Tuning a minibinder against a YbaB/EbfC protein

The target is a YbaB/EbfC DNA-binding family protein from Micromonosporaceae.

Target sequence: MWSDEAALDAAARRLDDWEAGFADRAQRARSLAARMRKLTGTAQSPDRSITATVDSSGRLLDLRLDESTRQHSAAQTARQVLATTRAAHADLLRQVTDATRDTLGDDPAGQAVIDAYRPGPGGTGA

Starting minibinder: MSNRERSRILQSILEKMMRRLKRAYRRKLRKAAGNPEEMERILAEFREGYQRLSFEFIEVAVLLQ

In silico complex, binder last:
């Protein structure tokens, strides 16, 4: 009887520890969500004439074109805008990856978060 | 209702669910008293459920912001 009660107490403590671990993981997930809402991705074209900023949803938040873009055709400028925007998305992915690993560590759900921002054939926002 | 509020409400619901599951599994452990192999099986079962709920919450909380 004494050994059975000790075993039950030890098993009950294991359940308590897992329950507390759930609350901790839930708090970490909420903290990560808050960090991610504040993130922006930003990039410049190689000649620095174009700067693109995307928000945490991958939407274009800001686009700055320098007067030097007048040296390019409209088609070339459009291609550079798209390339710069893709680079801003890549910067966002880097920041999401860092924040996720900082907050969730080795948690398997962390890779699912990172994969959601990974560019594929259609990119993160596609 | 904001996504932050939805996430907070979901966390509260799941925490209540975890408490109820813990109580149910304490009862299972008491019935298995004196059988260490059965007790470990019961604990493993609870751990799997905890891990599944935890994973699902993280996906919802982070990706549905």
């Amino acid at each position: 009887m004494w050994s059975d009660e000790a075993a039950l107490d030890a098993a009950a403590r294991r359940l308590d520890d897992w329950e507390a671990g759930f609350a901790d993981r839930a708090q970490r997930a909420r903290s990560l969500a808050a960090r991610m809402r504040k993130l922006t991705g930003t990039a410049q074209s190689p000649d620095r004439s174009i700067t693109a900023t995307v928000d945490s949803s991958g939407r274009l938040l800001d686009l700055r074109l320098d007067e030097s873009t007048r040296q390019h055709s409209a088609a070339q400028t459009a291609r550079q805008v798209l390339a710069t925007t893709r680079a801003a998305h890549a910067d966002l992915l880097r920041q999401v990856t860092d924040a996720t690993r900082d907050t969730l560590g080795d948690d398997p759900a962390g890779q699912a978060v990172i994969d959601a921002y990974r560019p594929g054939p259609g990119g993160t926002g596609a | 209702m904001s996504n932050r509020e939805r996430s907070r409400i979901l966390q509260s619901i799941l925490e209540k669910m975890m408490r109820r599951l813990k109580r149910a599994y304490r009862r299972k452990l008491r019935k298995a008293a004196g059988n260490p192999e059965e007790m470990e099986r019961i604990l493993a079962e609870f751990r799997e459920g905890y891990q599944r709920l935890s994973f699902e919450f993280i996906e919802v909380a982070v990706l549905l912001q």

Every structure and every effect on binding described here is a computed prediction, not a measured result.

The first candidate is Ser54Thr, in the binder's second helix, where serine rests against the target's Phe22 and hydrogen bonds to its Arg25. With Ser54Thr installed, the binder is predicted to be about equivalent. Threonine touches both residues without the hydrogen bond, which suggests that bond is dispensable. The starting sequence remains the working design.

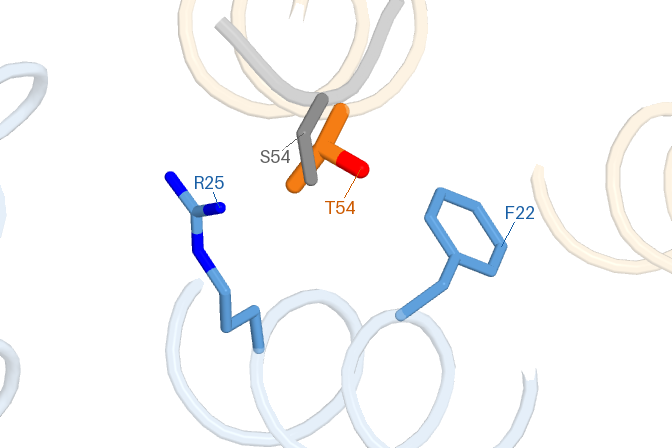
Ser54Thr beside the target's Phe22 and Arg25, with the old side chain in gray, the new one in orange and target residues in blue. These views use one predicted model apiece and draw its polar contacts as dashes; only those that persist from model to model count as bonds in the text.

Leu43, in the same binder helix, nestles among the target's Ala11, Arg14, Leu15 and Trp18. Replacing it with glutamine, Leu43Gln, doesn't appreciably move predicted binding. Glutamine keeps Ala11 and Trp18 and hydrogen bonds to Arg14, while the Leu15 contact and the salt bridge from the binder's Glu40 disappear. The gain and losses may roughly cancel.

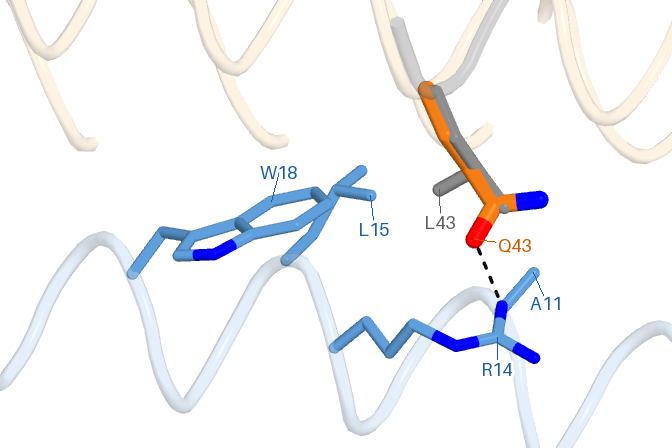
Leu43Gln among the target's Ala11, Arg14, Leu15 and Trp18.

Ser54Val removes the hydroxyl that bonds to the target's Arg25, next to its Phe22. In this variant, predicted recognition of the target is intact. Valine touches both residues, as threonine does, and the binder's Tyr50 gains a hydrogen bond to the Phe22 backbone. Position 54 seems to accept small side chains, polar or not.

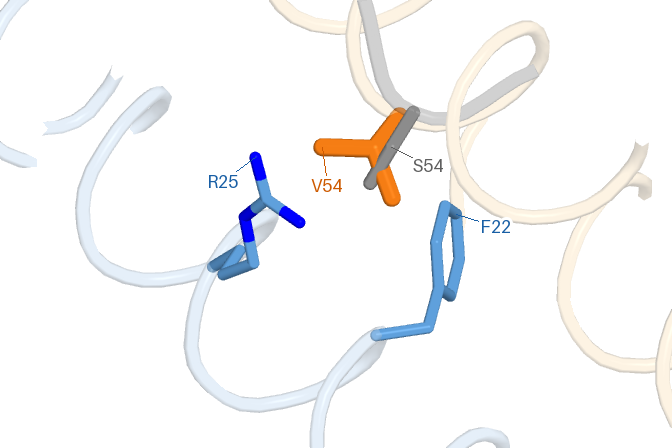
Ser54Val beside the target's Phe22 and Arg25.

Glu40Gln neutralizes a second-helix residue that forms a salt bridge with the target's Arg14. If it is introduced, the computed verdict for binding is essentially no change. Glutamine only grazes Arg14, so the charge pair appears expendable, at least with a similar polar residue in its place.

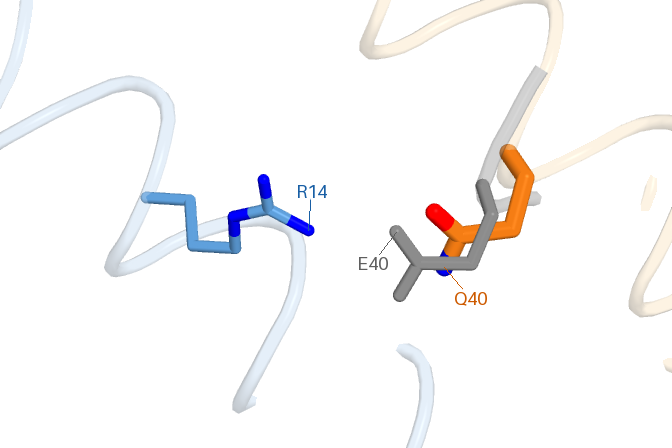
Glu40Gln near the target's Arg14.

Arg19Lys alters a residue in the binder's first helix that only brushes the target's Glu19. When it is modeled, the complex is largely unaffected. Lysine keeps the positive charge and the same marginal contact, so there is probably little to gain or lose.

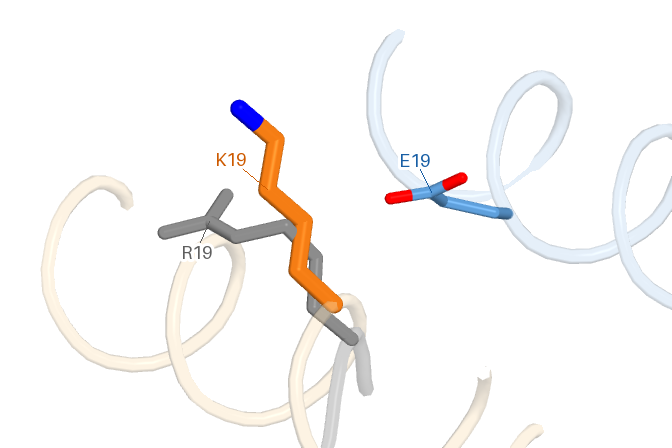
Arg19Lys near the target's Glu19.

Farther along the first helix, Leu29 lies against the target's Ala11 and Leu15. Compared with the working design, the Leu29Ile variant is predicted to bind about equally well. Isoleucine keeps only Ala11, but the binder's Tyr25 now reaches Leu15, which may make up the difference.

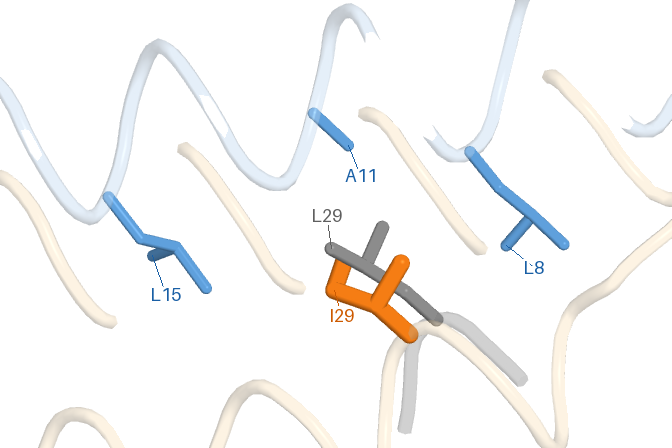
Leu29Ile with the target's Leu8, Ala11 and Leu15.

Ala33, in the loop between the binder's helices, touches the target's Leu8. With Ala33Arg installed, the expected result is an equivalent binder. Arginine trades Leu8 for contact with the target's Asp4 and a salt bridge to its Glu5. Charge pairs at the edge of an interface compete with water, which may be why this one brings no clear benefit.

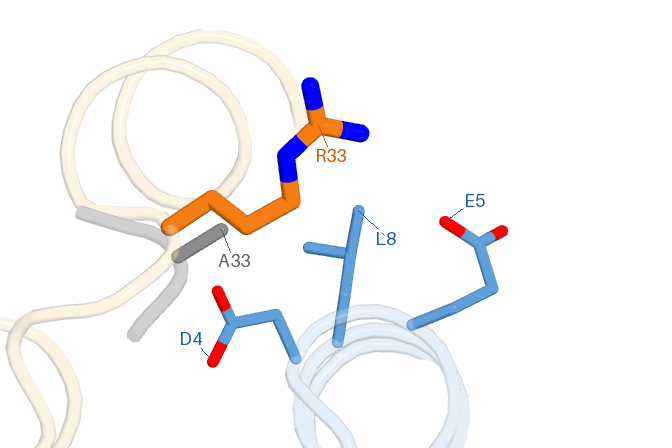
Ala33Arg with the target's Asp4, Glu5 and Leu8.

The binder's Phe55 faces another stretch of the target, touching Ala109 and Ala112 from the second helix. Exchanging its ring for a flexible chain, Phe55Met, leaves predicted binding about where it is. Methionine lies against the target's Pro108 and Ala109, so this hydrophobic patch apparently does not need an aromatic partner.

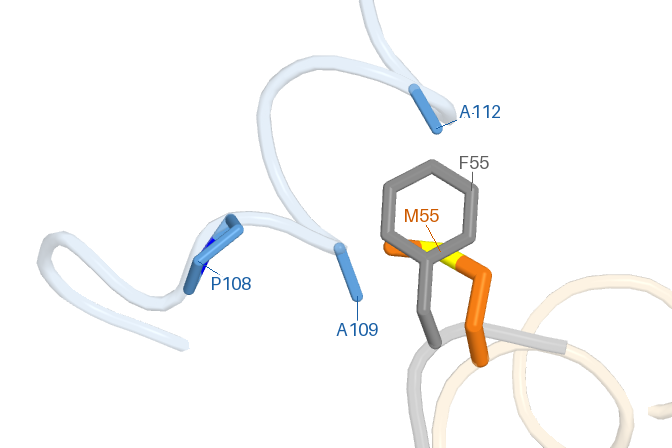
Phe55Met with the target's Pro108, Ala109 and Ala112.

Phe55Tyr instead adds a hydroxyl to the ring that touches the target's Ala109 and Ala112. Modeled recognition of the target is much the same in this variant. Tyrosine retains only Ala109, the contact shared by all three residues tried here, and the exact fit seems to matter little. None of the replacements so far is carried forward.

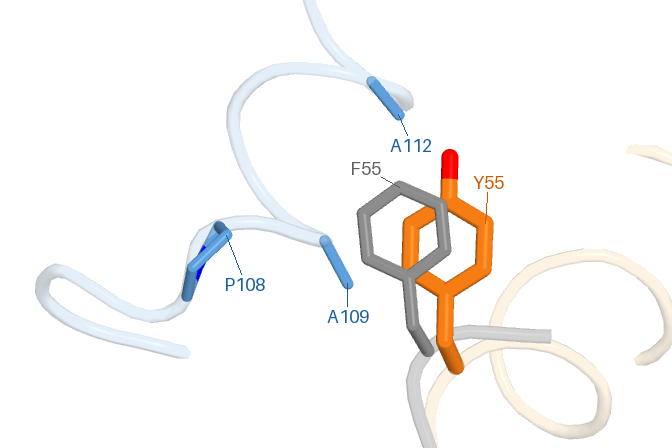
Phe55Tyr with the target's Pro108, Ala109 and Ala112.

Tyr50, midway along the binder's second helix, lies across the target's Trp18, Gly21 and Phe22. If Tyr50Lys is introduced, the predicted verdict for binding is a large improvement. Lysine keeps Trp18 and Phe22 and lets go of Gly21, while the binder's Ser7 and Gln11 gain contacts with the target's Arg30, including a hydrogen bond from Ser7. A slim, positively tipped chain may suit the two aromatic rings better than a bulky tyrosine and let the helices settle, though the contacts don't fully explain so large a gain. Tyr50Lys joins the working design.

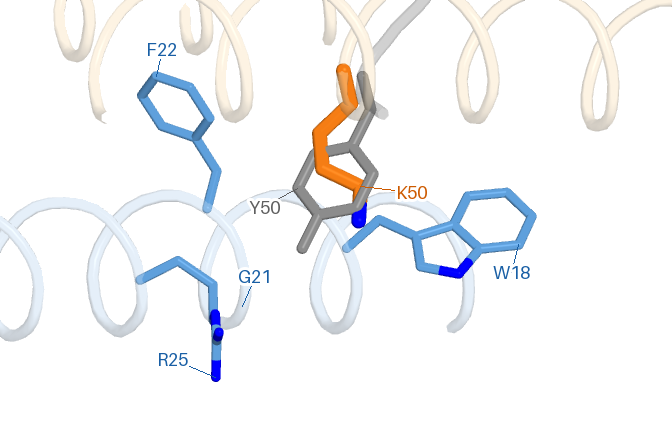
Tyr50Lys with the target's Trp18, Gly21, Phe22 and Arg25.

Leu64Pro changes a residue in the binder's C-terminal tail that has no consistent contact with the target. When it is modeled, the complex is destabilized. Proline does reach the target's Tyr117, but the distant contact between the binder's Ala33 and the target's Asp4 is lost. Proline's rigid backbone may disturb the end of the adjoining helix. Leucine stays.

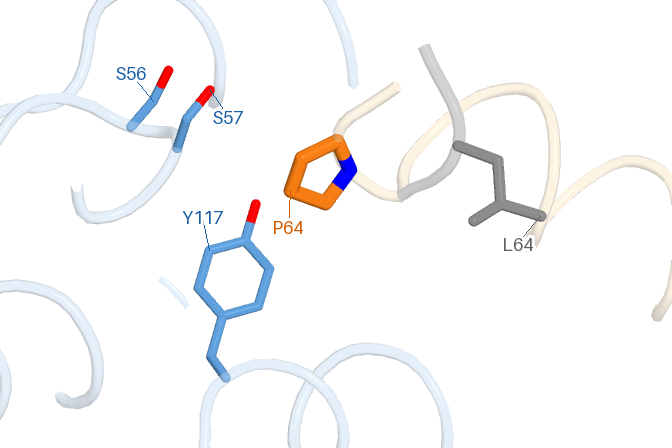
Leu64Pro with the target's Ser56, Ser57 and Tyr117, the old binder laid onto the new pose.

Val62, near the end of the second helix, sits among the target's Ala29, Leu32, Met36 and Val113. Set against the working design, Val62Ala is predicted to bind far worse. Alanine reaches only Val113, and the binder's neighboring Leu63 loses the target's Val113 and Ala116. Valine probably fills a hydrophobic pocket that anchors this end of the helix, and a new hydrogen bond from the binder's Gln65 to the target's Tyr117 does not compensate.

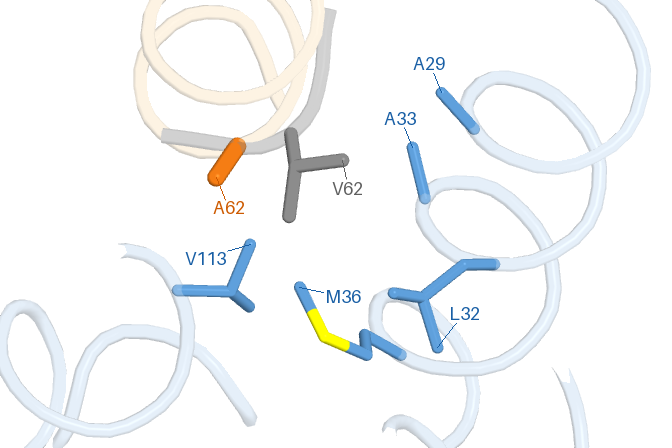
Val62Ala among the target's Ala29, Leu32, Ala33, Met36 and Val113.

Leu43Ser puts a small polar residue where leucine meets the target's Ala11, Arg14, Leu15 and Trp18. With it installed, the binder is predicted to be far inferior. The model cannot place the binder reliably, so no new contacts can be described. Since glutamine is tolerated here in the starting design, the likely problem is lost bulk more than polarity. Both Leu43 and Val62 stay.

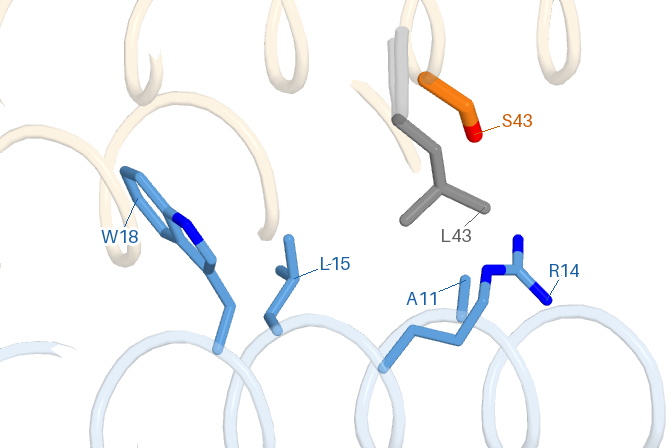
Leu43Ser with the target's Ala11, Arg14, Leu15 and Trp18.

Ser7, early in the binder's first helix, touches and hydrogen bonds to the target's Arg30 in the working design. Ser7Ala makes no real difference to predicted binding. Alanine scarcely reaches Arg30, which suggests the serine's bond is not what makes Tyr50Lys favorable.

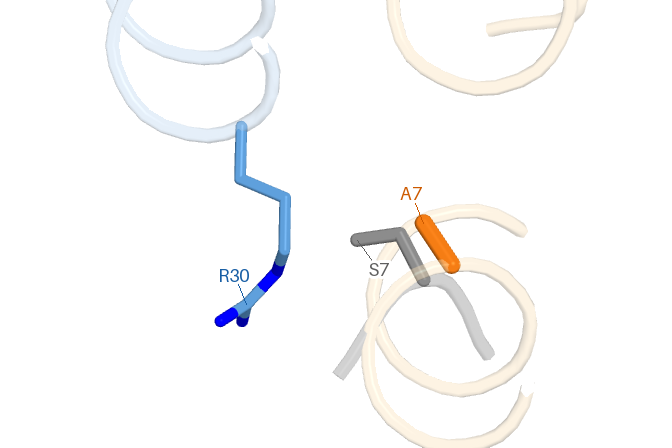
Ser7Ala near the target's Arg30.

Arg19Ala strips the charge and most of the side chain from the binder residue that skims the target's Glu19. Predicted recognition is intact in this variant. Alanine is just as loosely involved, and together with the lysine result this marks position 19 as a likely bystander.

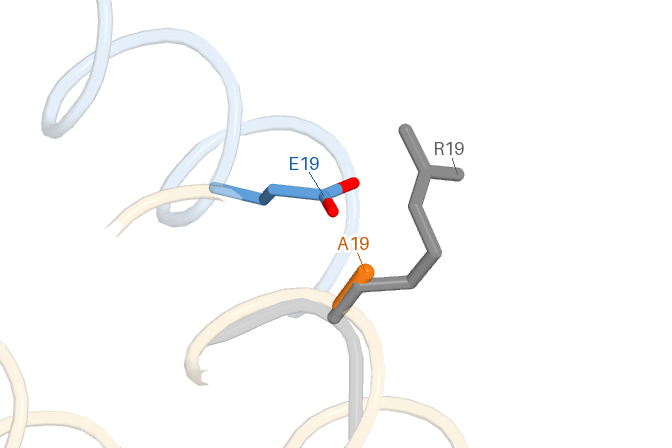
Arg19Ala near the target's Glu19.

Leu63, at the end of the second helix, rests on the target's Val113 and Ala116. If Leu63Phe is introduced, the computed verdict for binding is impairment. Phenylalanine keeps both and adds the target's Tyr117, but the binder's Val62 loses the target's Ala29 and Leu32. The larger ring may lever its neighbor partly out of the pocket.

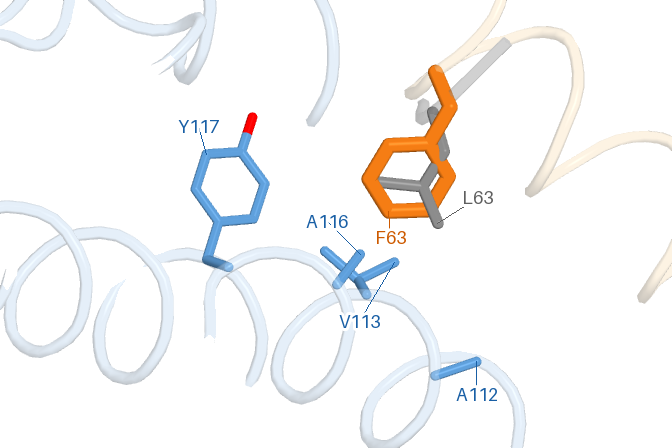
Leu63Phe with the target's Ala112, Val113, Ala116 and Tyr117.

Glu40Leu swaps the binder's salt bridge partner for the target's Arg14 for a hydrophobic residue. When it is modeled, the complex is destabilized. Leucine finds no lasting contact, and the binder's Ala33 and Phe55 lose the target's Asp4 and Pro108, respectively. Glutamine is tolerated in the starting design without the bridge, so this position may simply prefer a polar side chain.

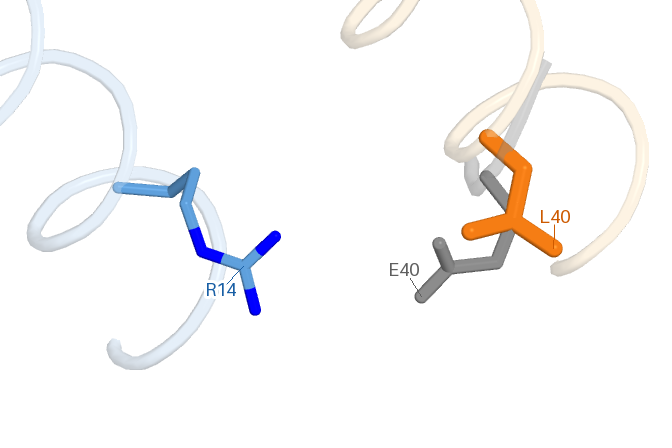
Glu40Leu near the target's Arg14.

Ser7Pro replaces the first-helix serine that hydrogen bonds to the target's Arg30. Its predicted binding is on a par with the working design. Like alanine, proline hardly meets Arg30, and it may be tolerated because it sits near the start of the helix. The working design still carries only Tyr50Lys.

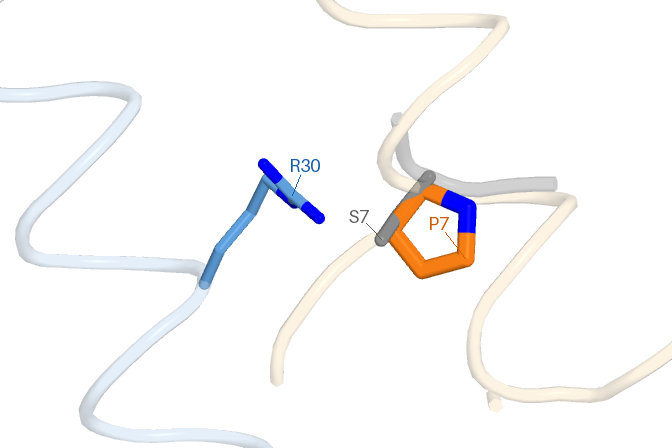
Ser7Pro near the target's Arg30.

Phe57, in the second helix, touches the target's Ala26, Ala29 and Arg30. With Phe57Tyr installed, the binder is predicted to be superior. Tyrosine lies against the target's Phe22 and Ala26 and hydrogen bonds to Arg30. That arginine also gains a salt bridge with the binder's Glu15 while parting from its Ser7 and Arg8, and the binder's Ala61 picks up Ala29. The hydroxyl plausibly helps hold Arg30 in better company while the ring preserves hydrophobic contact. Phe57Tyr is carried forward.

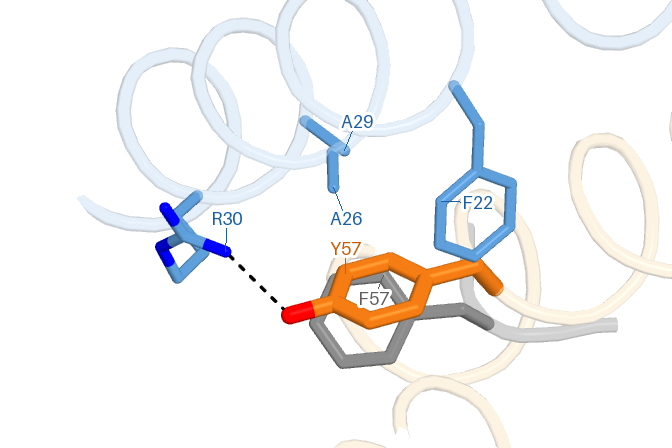
Phe57Tyr with the target's Phe22, Ala26, Ala29 and Arg30.

The best design overall combines Tyr50Lys and Phe57Tyr. It is predicted to bind far better than the start, with a confidently modeled interface.

Final sequence: MSNRERSRILQSILEKMMRRLKRAYRRKLRKAAGNPEEMERILAEFREGKQRLSFEYIEVAVLLQ

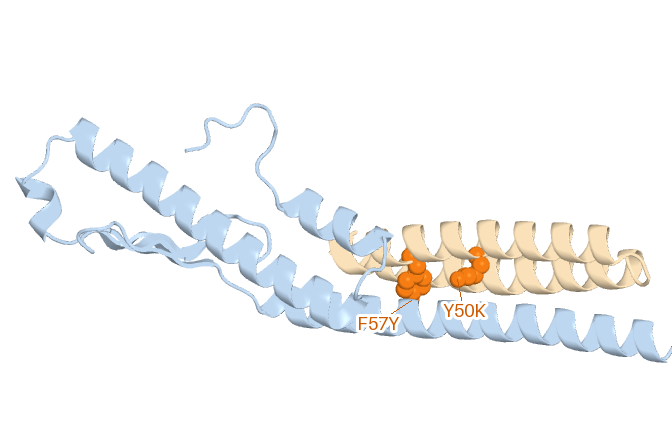
The final complex, with the target in pale blue, the binder in pale orange and the side chains that differ from the start as orange spheres.

The predictions favor a binder whose second helix is anchored at two sites. Position 43 needs enough bulk, leucine or possibly glutamine, to cover the target's Ala11 and Trp18. Position 62 wants a hydrophobic residue such as valine in the pocket formed by the target's Ala29, Leu32, Met36 and Val113, with leucine beside it at 63. Between these anchors, the models prefer lysine at 50, against the target's Trp18 and Phe22, and tyrosine at 57, bonding to its Arg30. Position 40 seems best kept polar. The binder's Lys22 and Arg26 pair with the target's Asp16, and Lys22 also with its Glu19, but their importance is untested.

Binder positions 7, 19, 29, 33, 54 and 55 tolerate the replacements tried without a clear predicted gain. The predictions argue against shrinking either anchor, and against phenylalanine at 63, proline at 64 and leucine at 40. A new contact is not enough in itself: on this target, the models favor additions that leave the anchors well seated.